# Nanobody design against a Ruminococcus plasmid mobilization protein

Target sequence: MRADYDLKNKKTSITMTDEDYSIIERKARLKGMKISPYMVDCAVHNDDKLTPEIKAKIQTIINEACSIVSQYDRAAAEYIHEEGKKIWSW

Starting nanobody (VHH): QVQLVESGGGLVQAGGSLRLSCAASGFTSNIFQDHWYRQAPGKEREWVAAINGPWGSTHYADSVKGRFTISRDNAKNTVYLQMNSLKPEDTAVYYCNVIVRVSKGTFKSYWGQGTQVTVSS

Modelled complex:
Amino acid sequence: MRADYDLKNKKTSITMTDEDYSIIERKARLKGMKISPYMVDCAVHNDDKLTPEIKAKIQTIINEACSIVSQYDRAAAEYIHEEGKKIWSW
Amino acid sequence: QVQLVESGGGLVQAGGSLRLSCAASGFTSNIFQDHWYRQAPGKEREWVAAINGPWGSTHYADSVKGRFTISRDNAKNTVYLQMNSLKPEDTAVYYCNVIVRVSKGTFKSYWGQGTQVTVSS
Repeated sequence: MRADYDLKNKKTSITMTDEDYSIIERKARLKGMKISPYMVDCAVHNDDKLTPEIKAKIQTIINEACSIVSQYDRAAAEYIHEEGKKIWSW
Repeated sequence: QVQLVESGGGLVQAGGSLRLSCAASGFTSNIFQDHWYRQAPGKEREWVAAINGPWGSTHYADSVKGRFTISRDNAKNTVYLQMNSLKPEDTAVYYCNVIVRVSKGTFKSYWGQGTQVTVSS
């Protein structure tokens, strides 16, 4: 029905380090994908990531919240800080 | 008025090290974030590293992880970028960027003039 324009008819060979292969293979497996389709998906959609500039704005909000909360509950401020810095992994 | 002055750039051979400094004058106690960016000729500006001023957490672009270290000396109001194992690909003008809390809920971004780093093979 629609198979012809979905045809995977381009092939290329890619050389990488053992370390890079292990990282890519693990990430692909976590998403339930084979390595090749995973790499294609990442390359096609790479521009969807949050920019560092946006992450910096979010970090500013988190810093202000931590500053305020620390006046009442230092452990809560440390929790907000530790969870908040995870945005840099997004 | 807050001014940022970068220093420490120069010419170095691949595998070498440099330490960049960004000194703030016009002192403020409310610096929230320090960043380093770089721009190579013909390329878009690239984020390199960040340090969260109140808590000291650090973050790096993948291209520099394990080689570069950002740090801050609060007494000197200065942020540093220690660059080790330099590669020709690190050649760029390096800019510091500081985000300051100027009043409750209001933040301002300041940029330095840039310092040239050139890594020869």

The target is a plasmid mobilization protein from Ruminococcus, possibly a single domain of it. The site is a helical surface running from its Pro52 to Trp88, with a mix of charged, polar and nonpolar side chains. Numbering is sequential along each chain and follows no antibody scheme.

All structures and binding outcomes here are computed, and none has been checked by experiment. Each round mutates the parent sequence, meaning the best design up to that point.

## Position 57 in CDR2

Round 1 makes S57D in the starting nanobody, which has no reliable placement on the target and so no contacts to assign to Ser57. The variant is a better predicted binder and becomes the parent sequence. Asp57 hydrogen-bonds to the target's His81 and lies against its Lys85, forming a salt bridge. A carboxylate suits both neighbours and probably helps fix the loop in place.

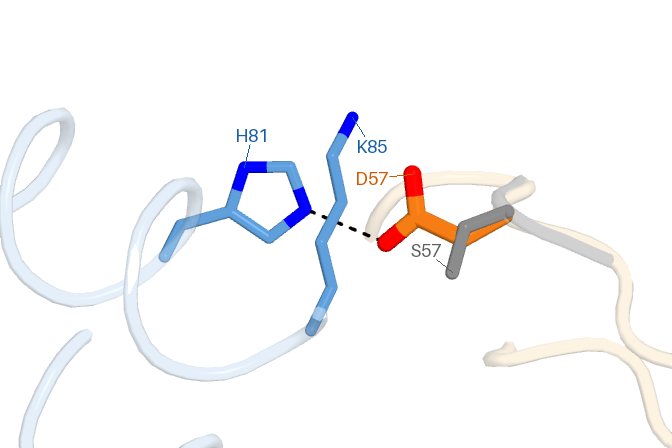
S57D beside the target's His81 and Lys85, with the old binder overlaid on the new pose, the old side chain gray, the new one orange and target residues blue. Dashes in these pictures mark polar contacts in a single prediction; the discussion ignores those that don't recur across predictions.

Round 2 reverses that charge with D57K, replacing the aspartate that engages the target's His81 and Lys85. The result is a poorer predicted binder, and Asp57 stays. The nanobody no longer docks convincingly, plausibly because lysine removes the hydrogen-bond acceptor and brings a positive charge up to Lys85.

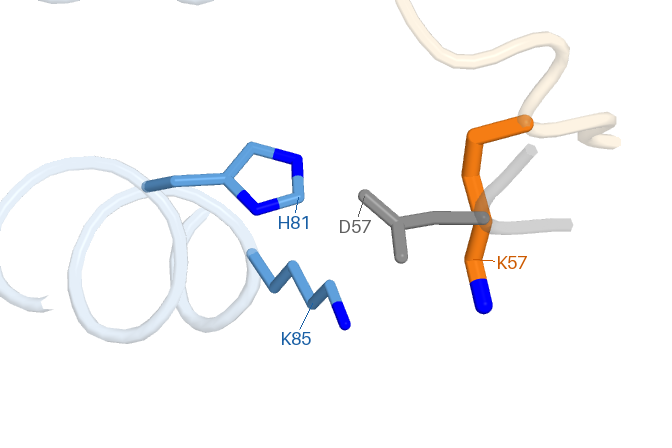
D57K with the target's His81 and Lys85.

## Around the target's Glu64

In round 3, R101Y replaces a CDR3 arginine that rests on the target's Glu64 and forms a salt bridge with it. This is a poorer predicted binder, with no dependable pose. Either the lost charge or the bulky, rigid ring could be responsible.

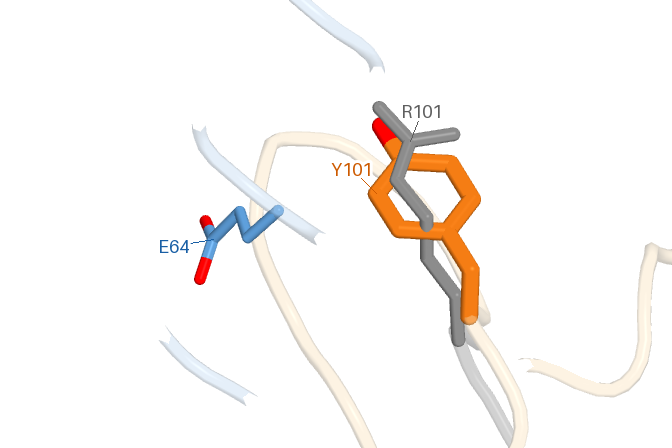
R101Y with the target's Glu64.

Round 4 replaces the same Glu64-paired arginine with leucine, R101L. The variant is about as good a predicted binder as the parent sequence, which keeps Arg101. Leu101 still lies against Glu64, and the binder's Phe107 shifts from Glu64 to the target's Ile61. Hydrogen bonds from the binder's Gln33 and Gly105 disappear. The salt bridge thus looks dispensable, suggesting that tyrosine's problem is its shape.

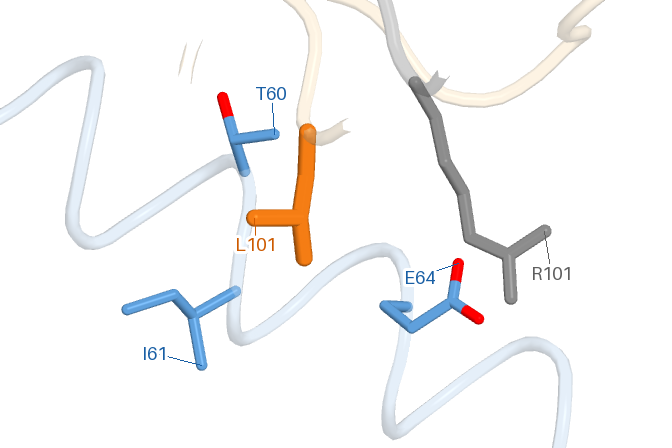
R101L near the target's Thr60, Ile61 and Glu64, with the old binder overlaid on the new pose.

Round 5, F32Y, adds a hydroxyl to a CDR1 ring that sits against the target's Asn63 and Glu64. The variant is neither a better nor a poorer predicted binder, and Phe32 remains. Tyr32 keeps those contacts, reaches the target's Thr60 and hydrogen-bonds to Glu64. The new bond may only repay the cost of taking these polar groups out of water.

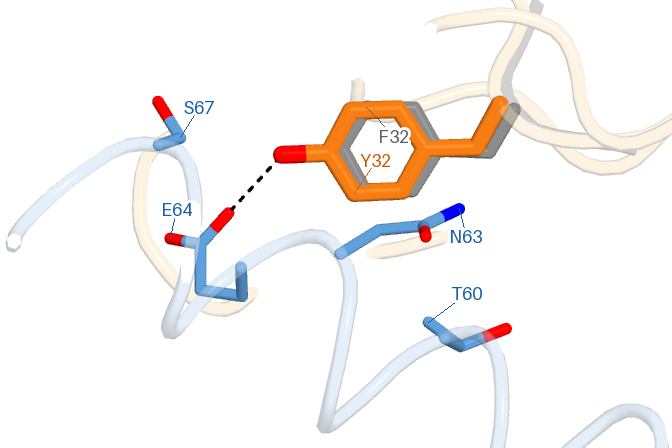
F32Y among the target's Thr60, Asn63, Glu64 and Ser67.

## CDR2 against Trp88 and Asn63

In round 6, H59M changes a CDR2 histidine that leans on the target's Trp88. Methionine makes a poorer predicted binder, whose position on the target is uncertain. A flat ring may fit against the indole in a way that a flexible chain cannot.

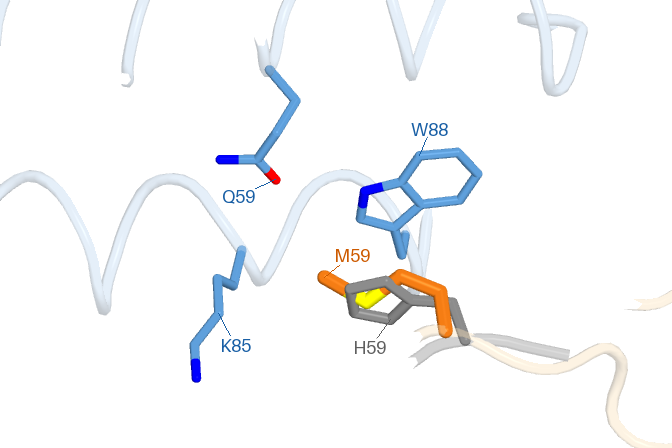
H59M with the target's Gln59, Lys85 and Trp88.

Round 7 introduces N52K, where the binder's asparagine contacts the target's Gln59 and hydrogen-bonds to its Asn63. This is a far poorer predicted binder, and no credible pose remains. Lysine is probably too long for the space, and its charge is a poor substitute for a neutral amide.

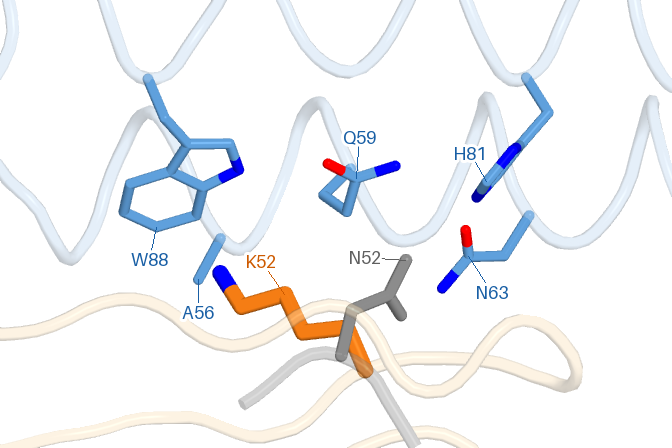
N52K amid the target's Ala56, Gln59, Asn63, His81 and Trp88.

## CDR3 and CDR2 along the helices

Round 8 combines D57P, R101T and G105S. In the parent sequence, Asp57 engages the target's His81 and Lys85, while Arg101 and the Gly105 backbone both bond to its Glu64. Together the mutations give a poorer predicted binder that cannot be placed reliably. Losing Asp57 is a reasonable suspect given the earlier rounds, but the effects cannot be separated.

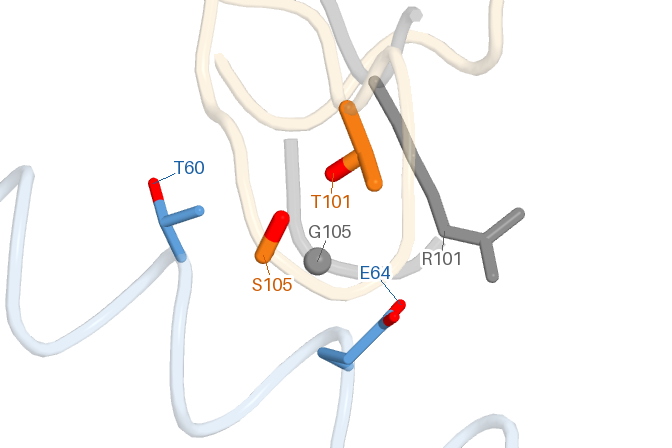
G105S and R101T near the target's Thr60 and Glu64, with the variant overlaid on the parent's pose.

Round 9, F107M, replaces a CDR3 ring lying across the target's Thr60 and Glu64. It yields a comparable predicted binder and is not carried forward. Met107 touches only Thr60, and the binder's Phe32 loses contact with the target's Asn63. The aromatic ring appears to contribute little.

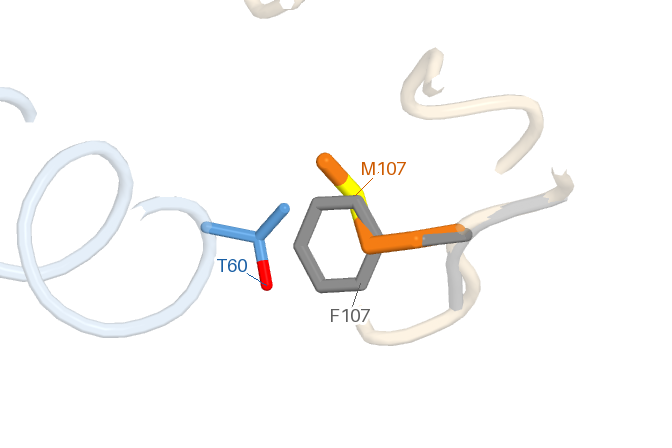
F107M beside the target's Thr60, with the old binder overlaid on the new pose.

In round 10, F107P exchanges that same ring over Thr60 and Glu64 for proline. The variant is again level with the parent sequence as a predicted binder, so Phe107 stays. Pro107 retains the Thr60 contact, while the binder's Gly105 loses its backbone bond to Glu64. This position seems tolerant of very different shapes.

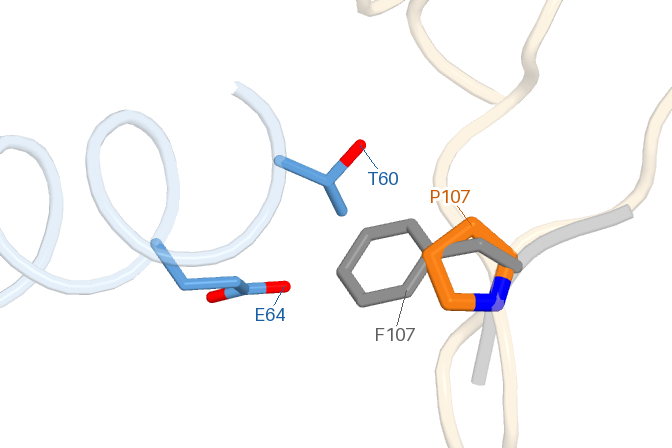
F107P with the target's Thr60 and Glu64.

Round 11 makes W55Y in CDR2, where the tryptophan rests on the target's Cys66 and His81. An equivalent predicted binder results, and the parent sequence is unchanged. Tyr55 covers the same residues, so a smaller ring apparently suffices.

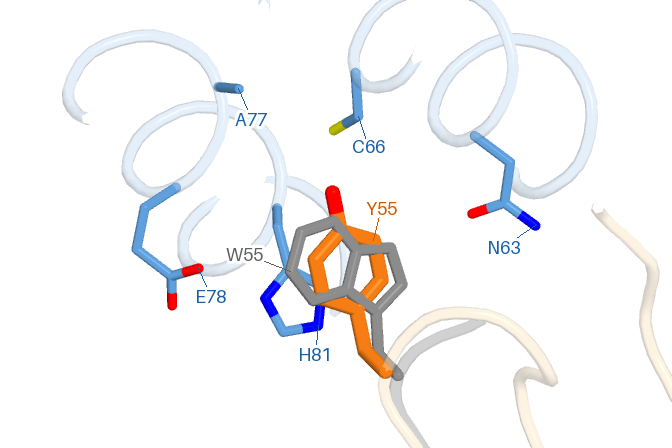
W55Y with the target's Asn63, Cys66, Ala77, Glu78 and His81.

Round 12, G105A, adds a methyl group to the CDR3 glycine whose backbone hydrogen-bonds to the target's Glu64. This is no better or poorer a predicted binder, and glycine is retained. Ala105 makes no persistent contact with the target, further evidence that the backbone bond matters little.

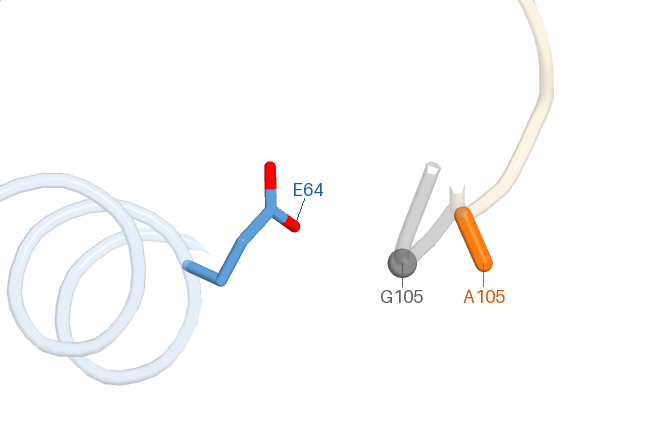
G105A near the target's Glu64.

## CDR1 and the neighbouring loops

Round 13 brings together Q33I, H35L and F107Q. The binder's Gln33 lies against the target's Ala56 and Gln59, hydrogen-bonding to the Ala56 backbone and to Thr60. His35 touches the target's Trp88, and Phe107 covers its Thr60 and Glu64. The combination is a better predicted binder, and all three mutations enter the parent sequence.

Ile33 now nestles against Ala56, Gln59, Thr60 and Trp88, Leu35 meets Ala56, and Gln107 hydrogen-bonds to Thr60. The binder's Ile31 gains contact with the target's Asn63 and Glu64, and its Ala50 reaches Trp88, while Phe32 stops packing against Asn63. Aliphatic side chains plausibly suit the nonpolar patch around Ala56, with Gln107 taking over as Thr60's polar partner, but no single mutation can be credited.

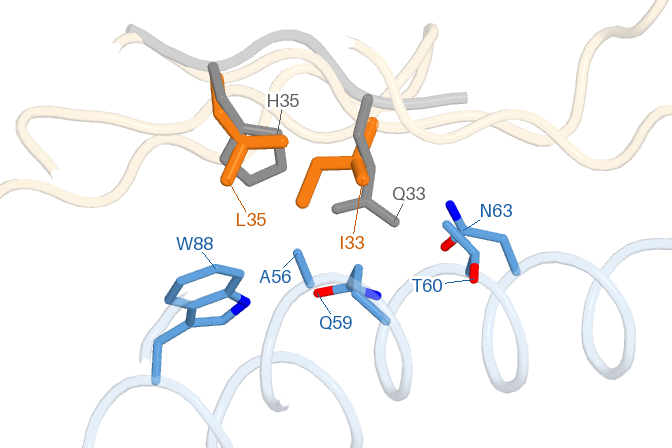
Q33I and H35L with the target's Ala56, Gln59, Thr60, Asn63 and Trp88.

Round 14, L35Y, enlarges the leucine that touches the target's Ala56. The outcome is a poorer predicted binder, so Leu35 stays. Tyr35 reaches both Ala56 and Trp88, and the binder's Gln107 packs against Thr60, but its Ile33 loses Trp88 and its Ile99 loses Ala56. The large ring may crowd its neighbours away from the surface.

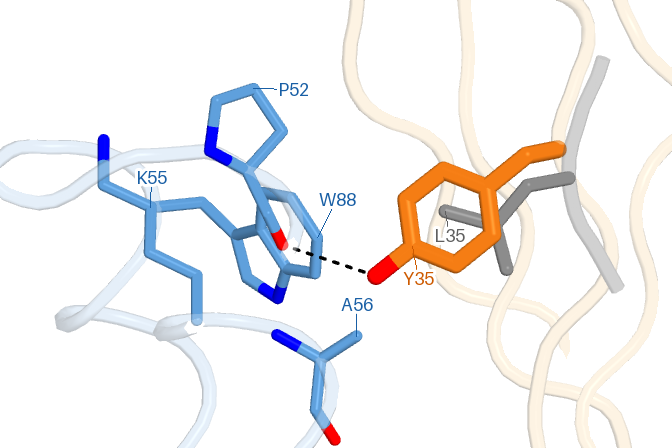
L35Y with the target's Pro52, Lys55, Ala56 and Trp88.

In round 15, N52D puts a charge on the CDR2 residue that contacts the target's Gln59 and hydrogen-bonds to its Asn63. Aspartate gives a poorer predicted binder and is dropped. It only grazes those residues, and the binder's Phe32 loses a backbone hydrogen bond to Asn63, although Pro54 and Gln107 pick up contacts with the target's Asn63 and Lys57, respectively. Since aspartate matches asparagine in size, the neutral amide itself seems to matter.

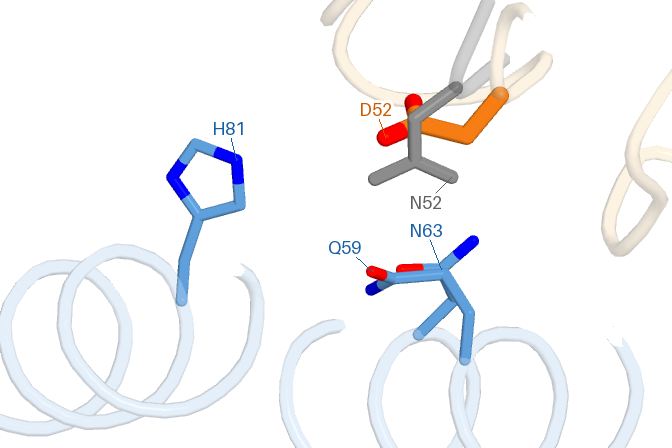
N52D with the target's Gln59, Asn63 and His81.

Round 16 makes I31N in CDR1, where isoleucine lies against the target's Asn63, Glu64 and Ser67. The variant is a better predicted binder and becomes the parent sequence. Asn31 sits against the target's Thr60 and Asn63, hydrogen-bonding to the backbone of the former and to the latter. An amide probably suits this polar stretch better than a hydrocarbon does.

Nearby, the binder's Pro54, Arg101 and Gln107 gain packing against the target's Asn63, Thr60 and Lys57, respectively. The Phe32 backbone bond to Asn63 is lost, as are the contacts of the binder's Ile33 with Trp88 and Tyr37 with Glu53.

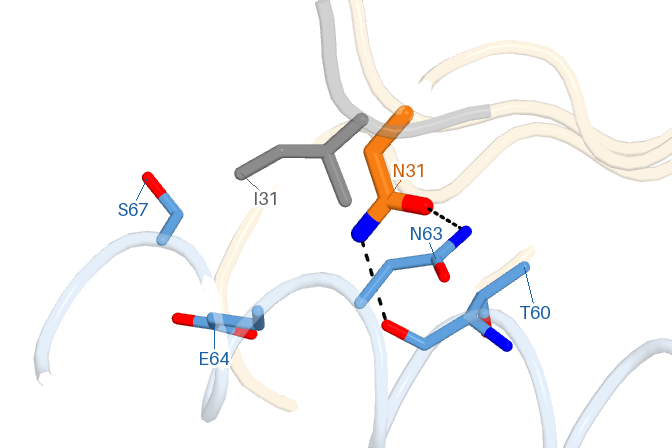
I31N among the target's Thr60, Asn63, Glu64 and Ser67.

Round 17, W55F, shrinks the CDR2 ring, which now rests on the target's Cys66, Glu78 and His81. It is about as good a predicted binder as the parent sequence, which keeps Trp55. Phe55 holds Cys66 and His81 and trades Glu78 for Asn63, which the binder's Pro54 leaves. The binder's Asp57 recovers a salt bridge to Lys85 that the parent lacks. As with tyrosine, a smaller ring seems enough.

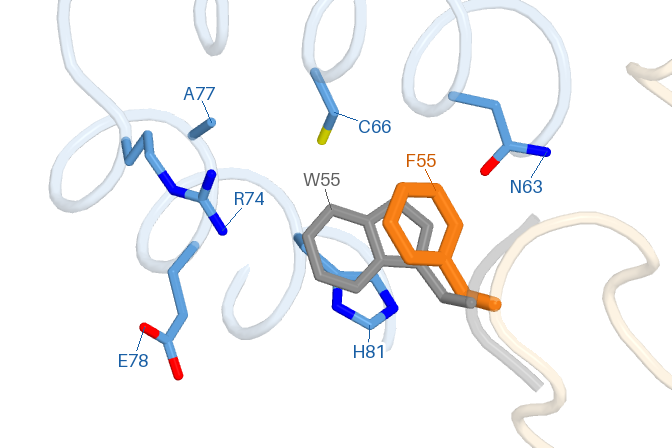
W55F with the target's Asn63, Cys66, Arg74, Ala77, Glu78 and His81.

## The resulting design

The best design comes from round 16 and carries I31N, Q33I, H35L, S57D and F107Q. It is a far better predicted binder than the start, although confidence in its modelled interface is only moderate.

Final sequence: QVQLVESGGGLVQAGGSLRLSCAASGFTSNNFIDLWYRQAPGKEREWVAAINGPWGDTHYADSVKGRFTISRDNAKNTVYLQMNSLKPEDTAVYYCNVIVRVSKGTQKSYWGQGTQVTVSS

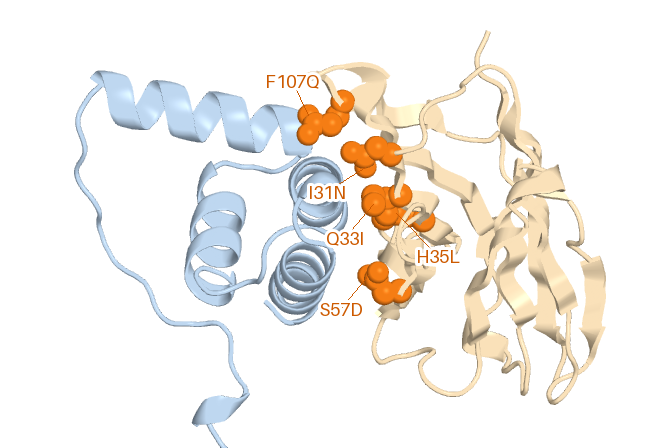
The whole final complex, with the target pale blue, the binder pale orange and side chains that differ from the start as orange spheres.

## What this target wants

Along the target's Thr60 and Asn63, the predictions favor neutral amides: asparagine at binder positions 31 and 52, with glutamine at 107 as one workable choice. Around the target's Ala56 they favor aliphatic packing by the binder's Ile33 and Leu35, which were introduced only together with Gln107, alongside the unmutated Ile99. The target's Trp88 is covered by the binder's Trp47, Ala50 and His59, with histidine preferred over methionine at 59.

Near the target's His81 and Lys85, the predictions favor aspartate at binder position 57, whose hydrogen bond to His81 persists in the final model even without the salt bridge. Any of the three aromatics tried at position 55 serves over the target's Cys66 and His81. Bonds to its Glu64 appear optional, leaving latitude at binder positions 32, 101 and 105.

The predictions argue against lysine at binder position 57, tyrosine at 35 or 101, and either charge at 52, lysine above all.